The target is a VOC family protein from Alphaproteobacteria.

Target sequence: MAMRIVITIDVPDLEAGVAFYRDALGFEERVRPFPTFVVMTNDRAQIGIMQKDAGTRPAPGSEDVRSYERHWTPVHADFHVDDFAGTLARLRAAGATVEEELGGGDLPPIAFCADPFGHGFCLIGPRPVGGEG

Starting minibinder: DHFFKEKFLELLERYADKMTAKQYEQLLEAIEDAFEELAKRDDSNLTEVFNKFHNDAMKTLDAVGDKELKEGFEYILGNLAKVYFMDYGYYNF

Folding the sequences together gives this model.
């Protein structure tokens, strides 16, 4: 019995969201159930991209409203990639903010990032070639 | 009965006073049609079912113009769609 996880990402503009996760992280659109929802996948994972306007409530009865300013939440995704430098370059080109870089030497490189919609995530690469340091 | 169908029906009852009788009936029909199709389970065109459901419902919801009804409907629909399109059993090779 295996658990599966899927992440849904709310964005203010569907096509901008789809383009970012496609261009930066290599996800591909699998299905578009309706005009404000796309399921994207790669060979390892599935994400949902949902268009939701800023100022709308994330659930009935919520006192909070959606905001796409850079925001902190105590949960974020870690994206492990084989090509850290190449992916980081694509993230920057696609409009991500790289807030901090750590690691190297005998540790995997790590970048603390925000997507253009204010969502924080980490990019994590493999241990560098030669790994000693 | 389908858990999500019950949630849609509860929402319609809660906001019945915001709609004309015709608008209420239109949303109810969209719900009934969608869940009738989902109950068949051998429908190979799941995307078409959801697209039609969304488009039919939004037409009426936009005409009603009640923000909370529309947001509530979209919330339930989004979670329903997650079950069908992000669940391993419905969208996996």
């Amino acid at each position: 019995m295996a658990m599966r996880i899927v992440i849904t990402i709310d964005v203010p503009d569907l096509e901008a969201g789809v383009a970012f996760y496609r261009d930066a992280l290599g996800f591909e659109e699998r299905v578009r159930p309706f005009p404000t929802f796309v399921v994207m996948t790669n060979d390892r994972a599935q994400i949902g991209i949902m268009q939701k306007d800023a100022g709308t409530r994330p659930a009935p009865g919520s006192e909070d409203v959606r905001s796409y300013e850079r925001h902190w939440t105590p949960v974020h995704a870690d994206f492990h990639v084989d090509d850290f430098a190449g992916t980081l370059a694509r993230l920057r080109a696609a409009g991500a903010t790289v807030e901090e870089e750590l690691g190297g030497g005998d540790l995997p490189p790590i970048a603390f990032c925000a997507d253009p919609f204010g969502h924080g995530f980490c990019l994590i690469g493999p241990r560098p070639v030669g790994g000693e340091g | 009965d389908h858990f999500f169908k019950e949630k849609f029906l509860e929402l319609l009852e809660r906001y019945a006073d915001k709609m004309t009788a015709k608008q209420y009936e239109q949303l109810l029909e969209a719900i009934e049609d969608a869940f009738e199709e989902l109950a068949k389970r051998d429908d190979s065109n799941l995307t078409e079912v959801f697209n039609k459901f969304h488009n039919d419902a939004m037409k009426t919801l936009d005409a009603v113009g009640d923000k909370e009804l529309k947001e509530g409907f979209e919330y339930i629909l989004g979670n329903l769609a997650k079950v069908y399109f992000m669940d391993y059993g419905y969208y996996n090779f």

All structures and effects described here are computed predictions, judged at the binding interface, and none has been measured.

E68M+G89E leaves predicted affinity essentially unchanged from the starting design, which remains the baseline. In the binder's fourth helix, M68 replaces a salt bridge to target R57 with packing against the same arginine, while loop position 89 makes no lasting contact as either residue. The original charge pair at 68 therefore appears dispensable.

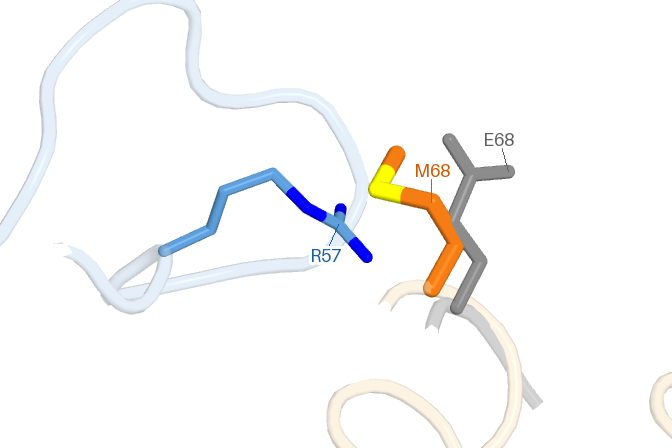
E68M beside target R57, with the old side chain in gray, the new one in orange and target residues in blue. In every panel, a dashed line is a polar contact in that particular model; a bond that most other predictions lack is treated as absent in the text.

With E68K+E74D, predicted affinity increases, and this mutant becomes the baseline. K68 also trades the salt bridge for packing on target R57. Along the same helix, E74 only grazes target K52, whereas the shorter D74 forms a salt bridge with it. That new pair is a plausible source of the gain, although the two mutations are not separated here. Binder M86 also loses its contact with target V39.

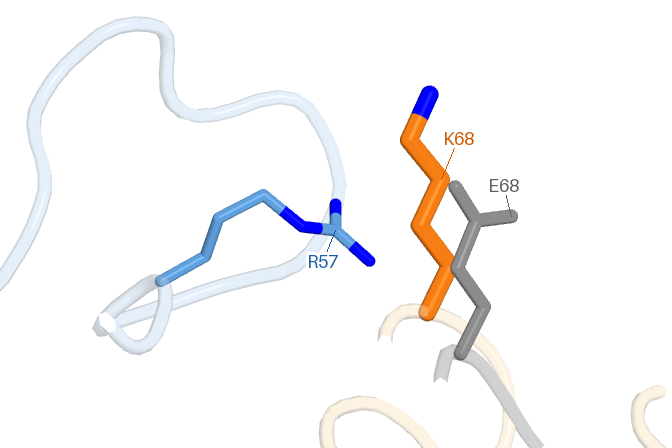
E68K beside target R57.

E71Y decreases predicted affinity sharply. In the baseline, E71 in the fourth helix packs on target T56 and R57, accepts a hydrogen bond from the R57 backbone and forms a salt bridge with its side chain. Tyrosine is both bulkier and uncharged, and with it the complex can no longer be modelled reliably.

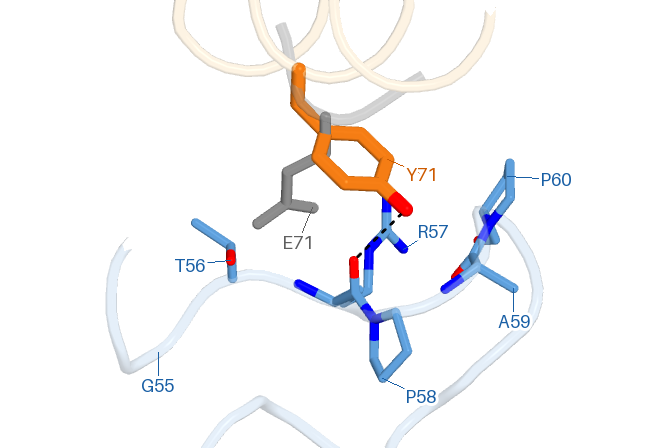
E71Y with the target loop from G55 to P60.

A81T+D87Q also brings a large decrease in predicted affinity. The binder's small A81 lies against target F34 and F37, and D87, in the loop after the fourth helix, pairs with target R4. Threonine may crowd the aromatic rings, and glutamine removes the charge, but the mutant's placement is too uncertain to tell which matters.

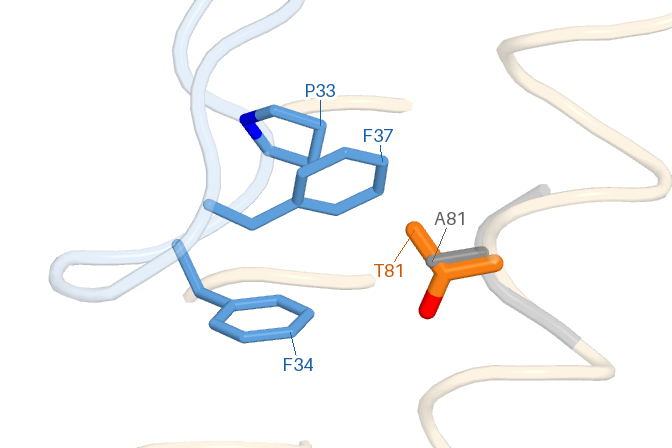
A81T with target P33, F34 and F37.

For E71Q, predicted affinity decreases steeply, again with no dependable model of the complex. Glutamine is nearly the size of glutamate and can still form hydrogen bonds, but it cannot make the salt bridge to target R57. This suggests that the negative charge itself is needed at 71.

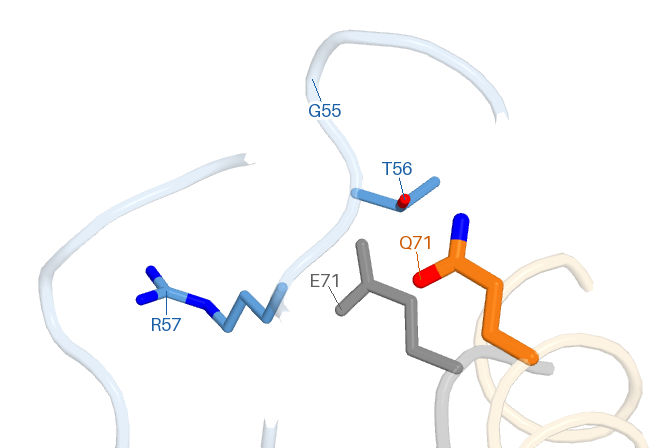
E71Q with target G55, T56 and R57.

Predicted affinity holds about level with T47V+H54Y, and the baseline stays. Both positions lie in the binder's third helix. T47 packs on target P33, while V47 only brushes V31, R32 and P33. Y54 rests on target F34 and P35 as the histidine does, so another flat ring seems acceptable there, at least in this pairing.

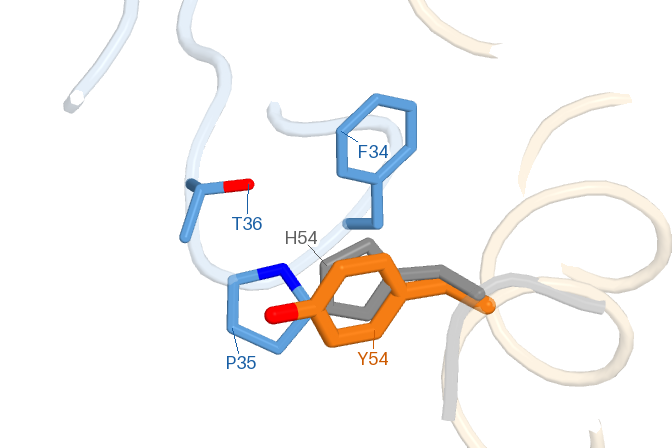
H54Y with target F34, P35 and T36.

T47D+F85M produces a large decrease in predicted affinity and leaves the binding mode unresolved. Binder T47 and F85 approach target P33 from the third and fourth helices, and F85 also covers V31. Placing a charge by this nonpolar patch could be costly, as could exchanging a rigid ring for a flexible chain.

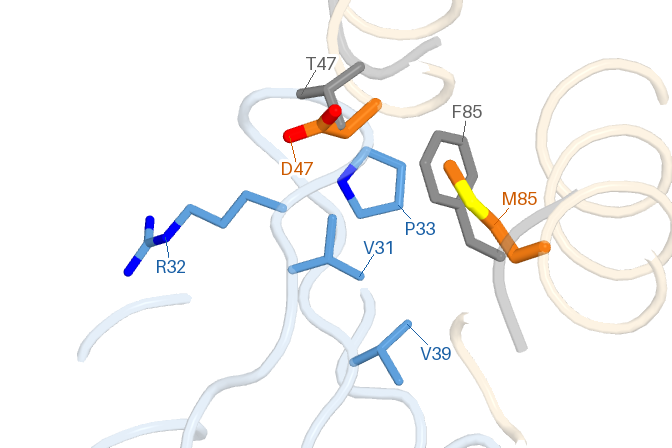
T47D and F85M with target V31, R32, P33 and V39.

N51T+Y88D increases predicted affinity and is carried forward as the baseline. In the third helix, T51 keeps the main-chain hydrogen bond that N51 makes with target P33, and its hydroxyl adds one to the backbone of that proline. In the terminal loop, D88 packs against target R4, which Y88 scarcely reaches. An acid suits an arginine neighbor, though no salt bridge is seen, and either mutation could account for the gain.

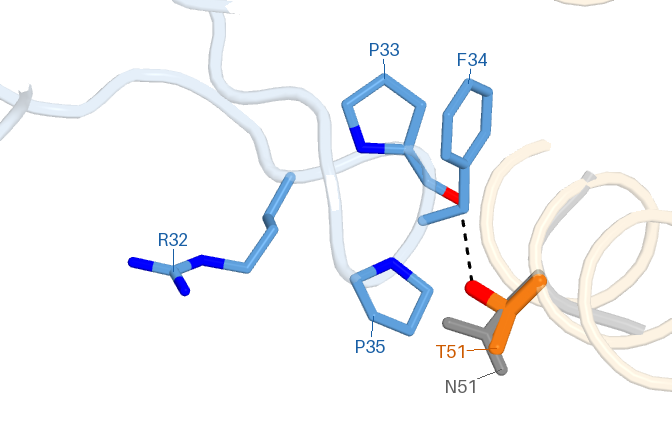
N51T with target R32, P33, F34 and P35.

Predicted affinity decreases greatly with L77F. Leucine and phenylalanine both pack on target F34 from the fourth helix, but in the mutant, binder M86 loses contact with target I47. The larger ring may shift how the helix sits, disturbing packing more than two turns away.

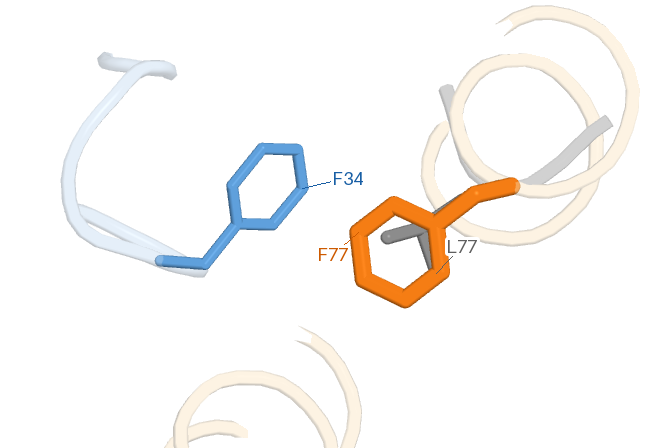
L77F beside target F34.

N55F decreases predicted affinity. N55, in the third helix, makes only a glancing contact with target P35, and F55 finds no steady partner at all. Binder T47 also comes away from target P33. The added hydrophobic surface apparently has nothing to cover at this edge of the interface.

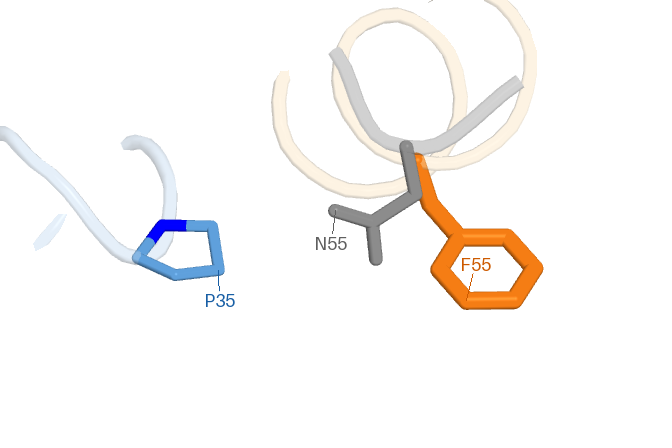
N55F beside target P35.

With D74G, predicted affinity decreases. The salt bridge to target K52 disappears, and glycine is left with only a faint contact. This single mutation supports a real contribution from D74, although glycine's poor helix propensity may add to the cost.

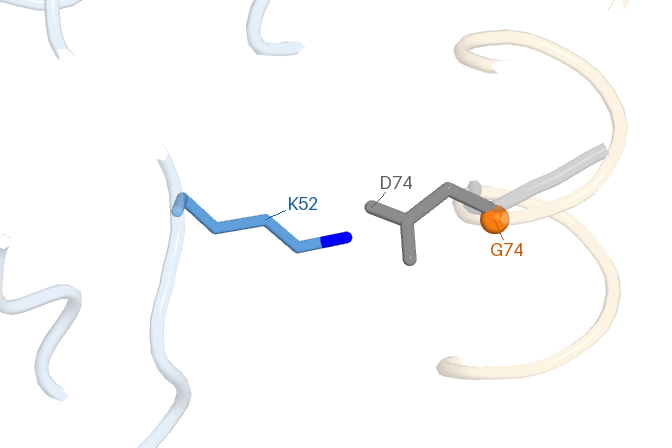
D74G beside target K52.

K82N causes a marked decrease in predicted affinity. From the fourth helix, K82 packs on target T8 and M50, both in strands, whereas N82 merely skims T8, F37 and M50. Lysine has a long hydrocarbon stem as well as a charge, and the short, polar asparagine probably cannot fill the same space.

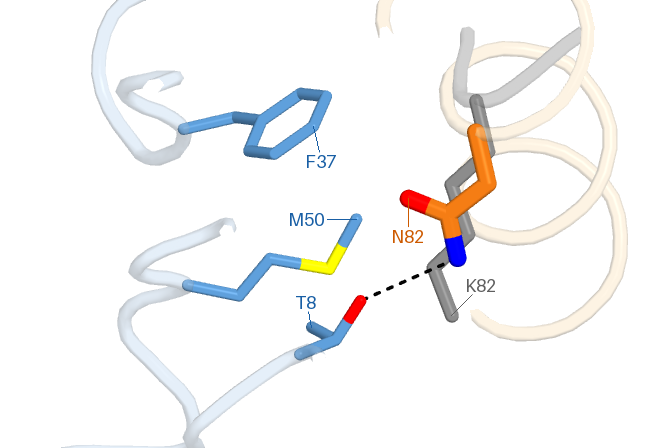
K82N with target T8, F37 and M50.

Under E71W, predicted affinity decreases sharply. Tryptophan still hydrogen-bonds to the backbone of target R57 and packs on R57, A59 and P60. However, the salt bridge and the T56 contact are gone, and binder K67 loses its hydrogen bond to the backbone of target G55. As with tyrosine and glutamine, a neutral side chain seems unable to replace the carboxylate.

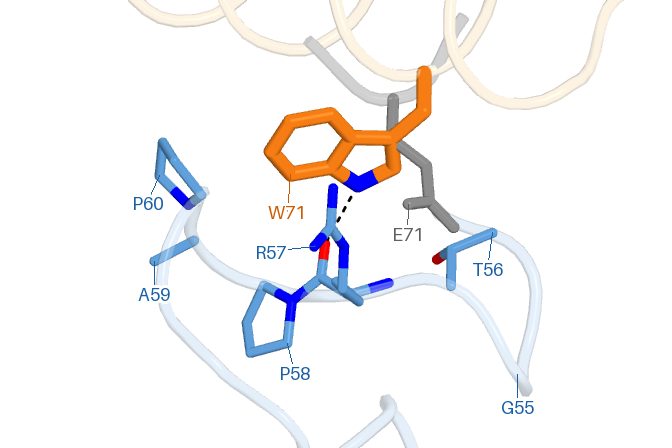
E71W with the target loop from G55 to P60.

K68R+F85L gives a large decrease in predicted affinity, and no trustworthy arrangement of the complex emerges. Arginine keeps the positive charge that already lies against target R57, while leucine removes the ring covering target V31 and P33. Since position 68 has accommodated quite different side chains, F85L is the likelier cause, though it is not tested alone.

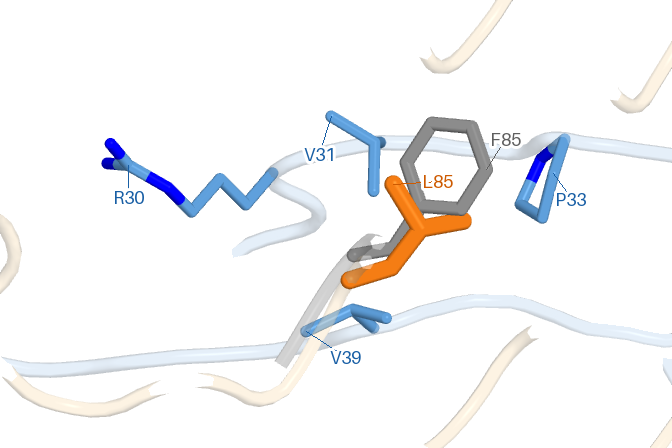
F85L with target R30, V31, P33 and V39.

H54F+D88F decreases predicted affinity. F54 packs on target F34, P35 and T36 but cannot make the hydrogen bond that H54 forms with T36 in the current baseline. F88 contacts target R4 and Q46 but removes the negative charge near the arginine. The broader packing apparently does not repay these polar losses.

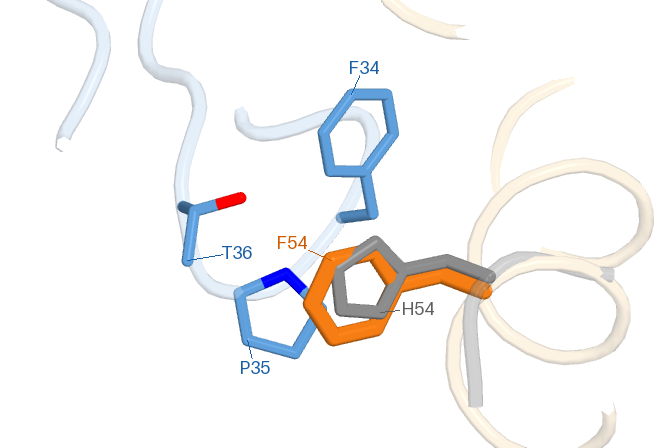
H54F with target F34, P35 and T36.

With G72D, predicted affinity increases, making this mutant the baseline. G72 in the fourth helix has no persistent contact, whereas D72 forms a salt bridge with target R57 and packs on P60. Binder K68 also gains a backbone hydrogen bond to R57. The arginine now has acidic partners at both 71 and 72, and replacing a glycine may steady the helix as well.

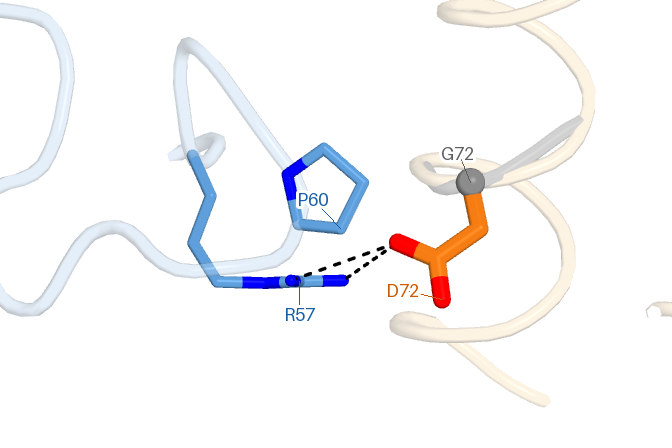
G72D with target R57 and P60.

Predicted affinity decreases heavily for K82R+F85Q. R82 packs on target F37 in place of T8 and M50, so a long, positive side chain does not by itself reproduce the lysine's fit. Q85 gives up the packing on target V31 and P33 and a backbone hydrogen bond to R30, and only grazes F37 and V39. Binder M86 loses F37 too, suggesting that the whole end of the helix is unsettled.

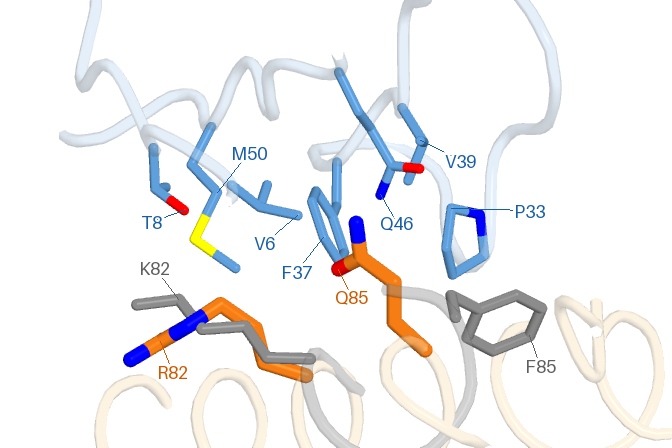
K82R and F85Q with target V6, T8, P33, F37, V39, Q46 and M50.

L77Y+M86F likewise leads to a large decrease in predicted affinity. Y77 still lies on target F34. F86 keeps the methionine's contacts with target V6, F37 and V39 but touches G48 instead of I47, and binder H54 loses its hydrogen bond to target T36. The pattern resembles L77F, so the ring at 77 could be responsible, and the cost of M86F remains uncertain.

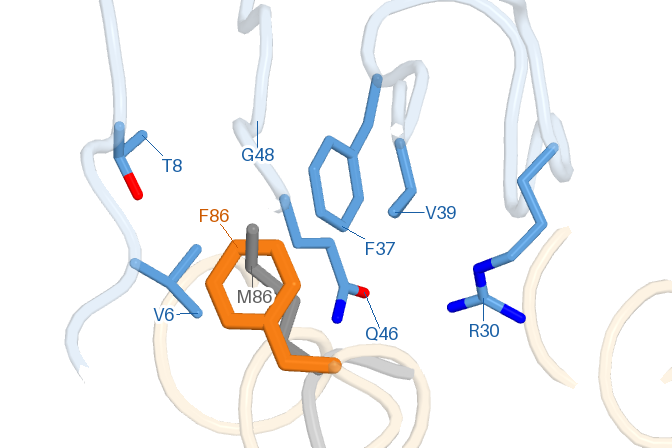
M86F with target V6, T8, R30, F37, V39, Q46 and G48.

With H54L+D87E, predicted affinity decreases substantially. L54 retains target F34 but loses P35 and the hydrogen bond to T36. E87 keeps its charge yet hardly reaches target R4, with which D87 makes a backbone hydrogen bond. Binder T51 and D74 gain packing on target P35 and K52, respectively, but T51 loses its main-chain hydrogen bond to P33, which hints at a shifted third helix.

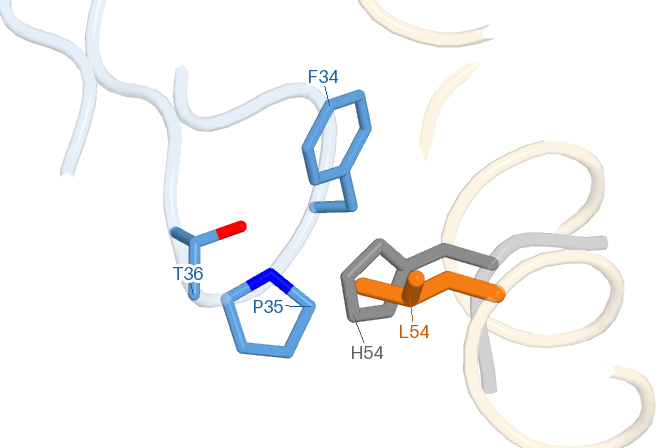
H54L with target F34, P35 and T36.

The best design overall carries N51T+E68K+G72D+E74D+Y88D. Its predicted affinity is far higher than that of the starting design, and its interface is modelled with confidence.

Final minibinder: DHFFKEKFLELLERYADKMTAKQYEQLLEAIEDAFEELAKRDDSNLTEVFTKFHNDAMKTLDAVGDKKLKEDFDYILGNLAKVYFMDDGYYNF

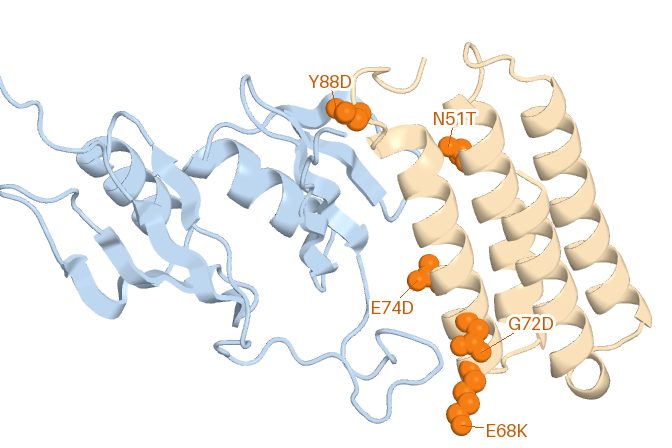
The final complex, with the target in pale blue, the binder in pale orange and side chains that differ from the start as orange spheres.

For this target, the predictions favor a binder that combines well-placed acids with closely fitted nonpolar packing. On the fourth helix, they favor E71 and D72 against target R57 and D74 against target K52. Every neutral replacement tried at 71 is very costly, whereas 68 needs no acid. Nearby, binder K67 hydrogen-bonds to the backbone of target G55, and Y75 covers target A59 and P60.

The rest of that helix meets a largely hydrophobic surface. The favored residues are leucine at 77 on target F34, alanine at 81 on F34 and F37, lysine at 82 on T8 and M50, phenylalanine at 85 on V31 and P33, and methionine at 86 among V6, F37, V39 and I47. The evidence is most direct at 77 and 82, since the others change only in paired mutations. Just beyond, the predictions lean toward aspartates at 87 and 88, near target R4.

On the third helix, binder T47, F50, T51 and H54 follow the target loop from P33 to T36. Here the predictions favor a hydroxyl at 51 that can reach the target backbone and a ring at 54, preferably one able to form a hydrogen bond. They argue against an aromatic side chain at 55 or 77, shortening K82, losing the ring at 85, and trading a salt bridge at 71 or 74 for an uncharged residue.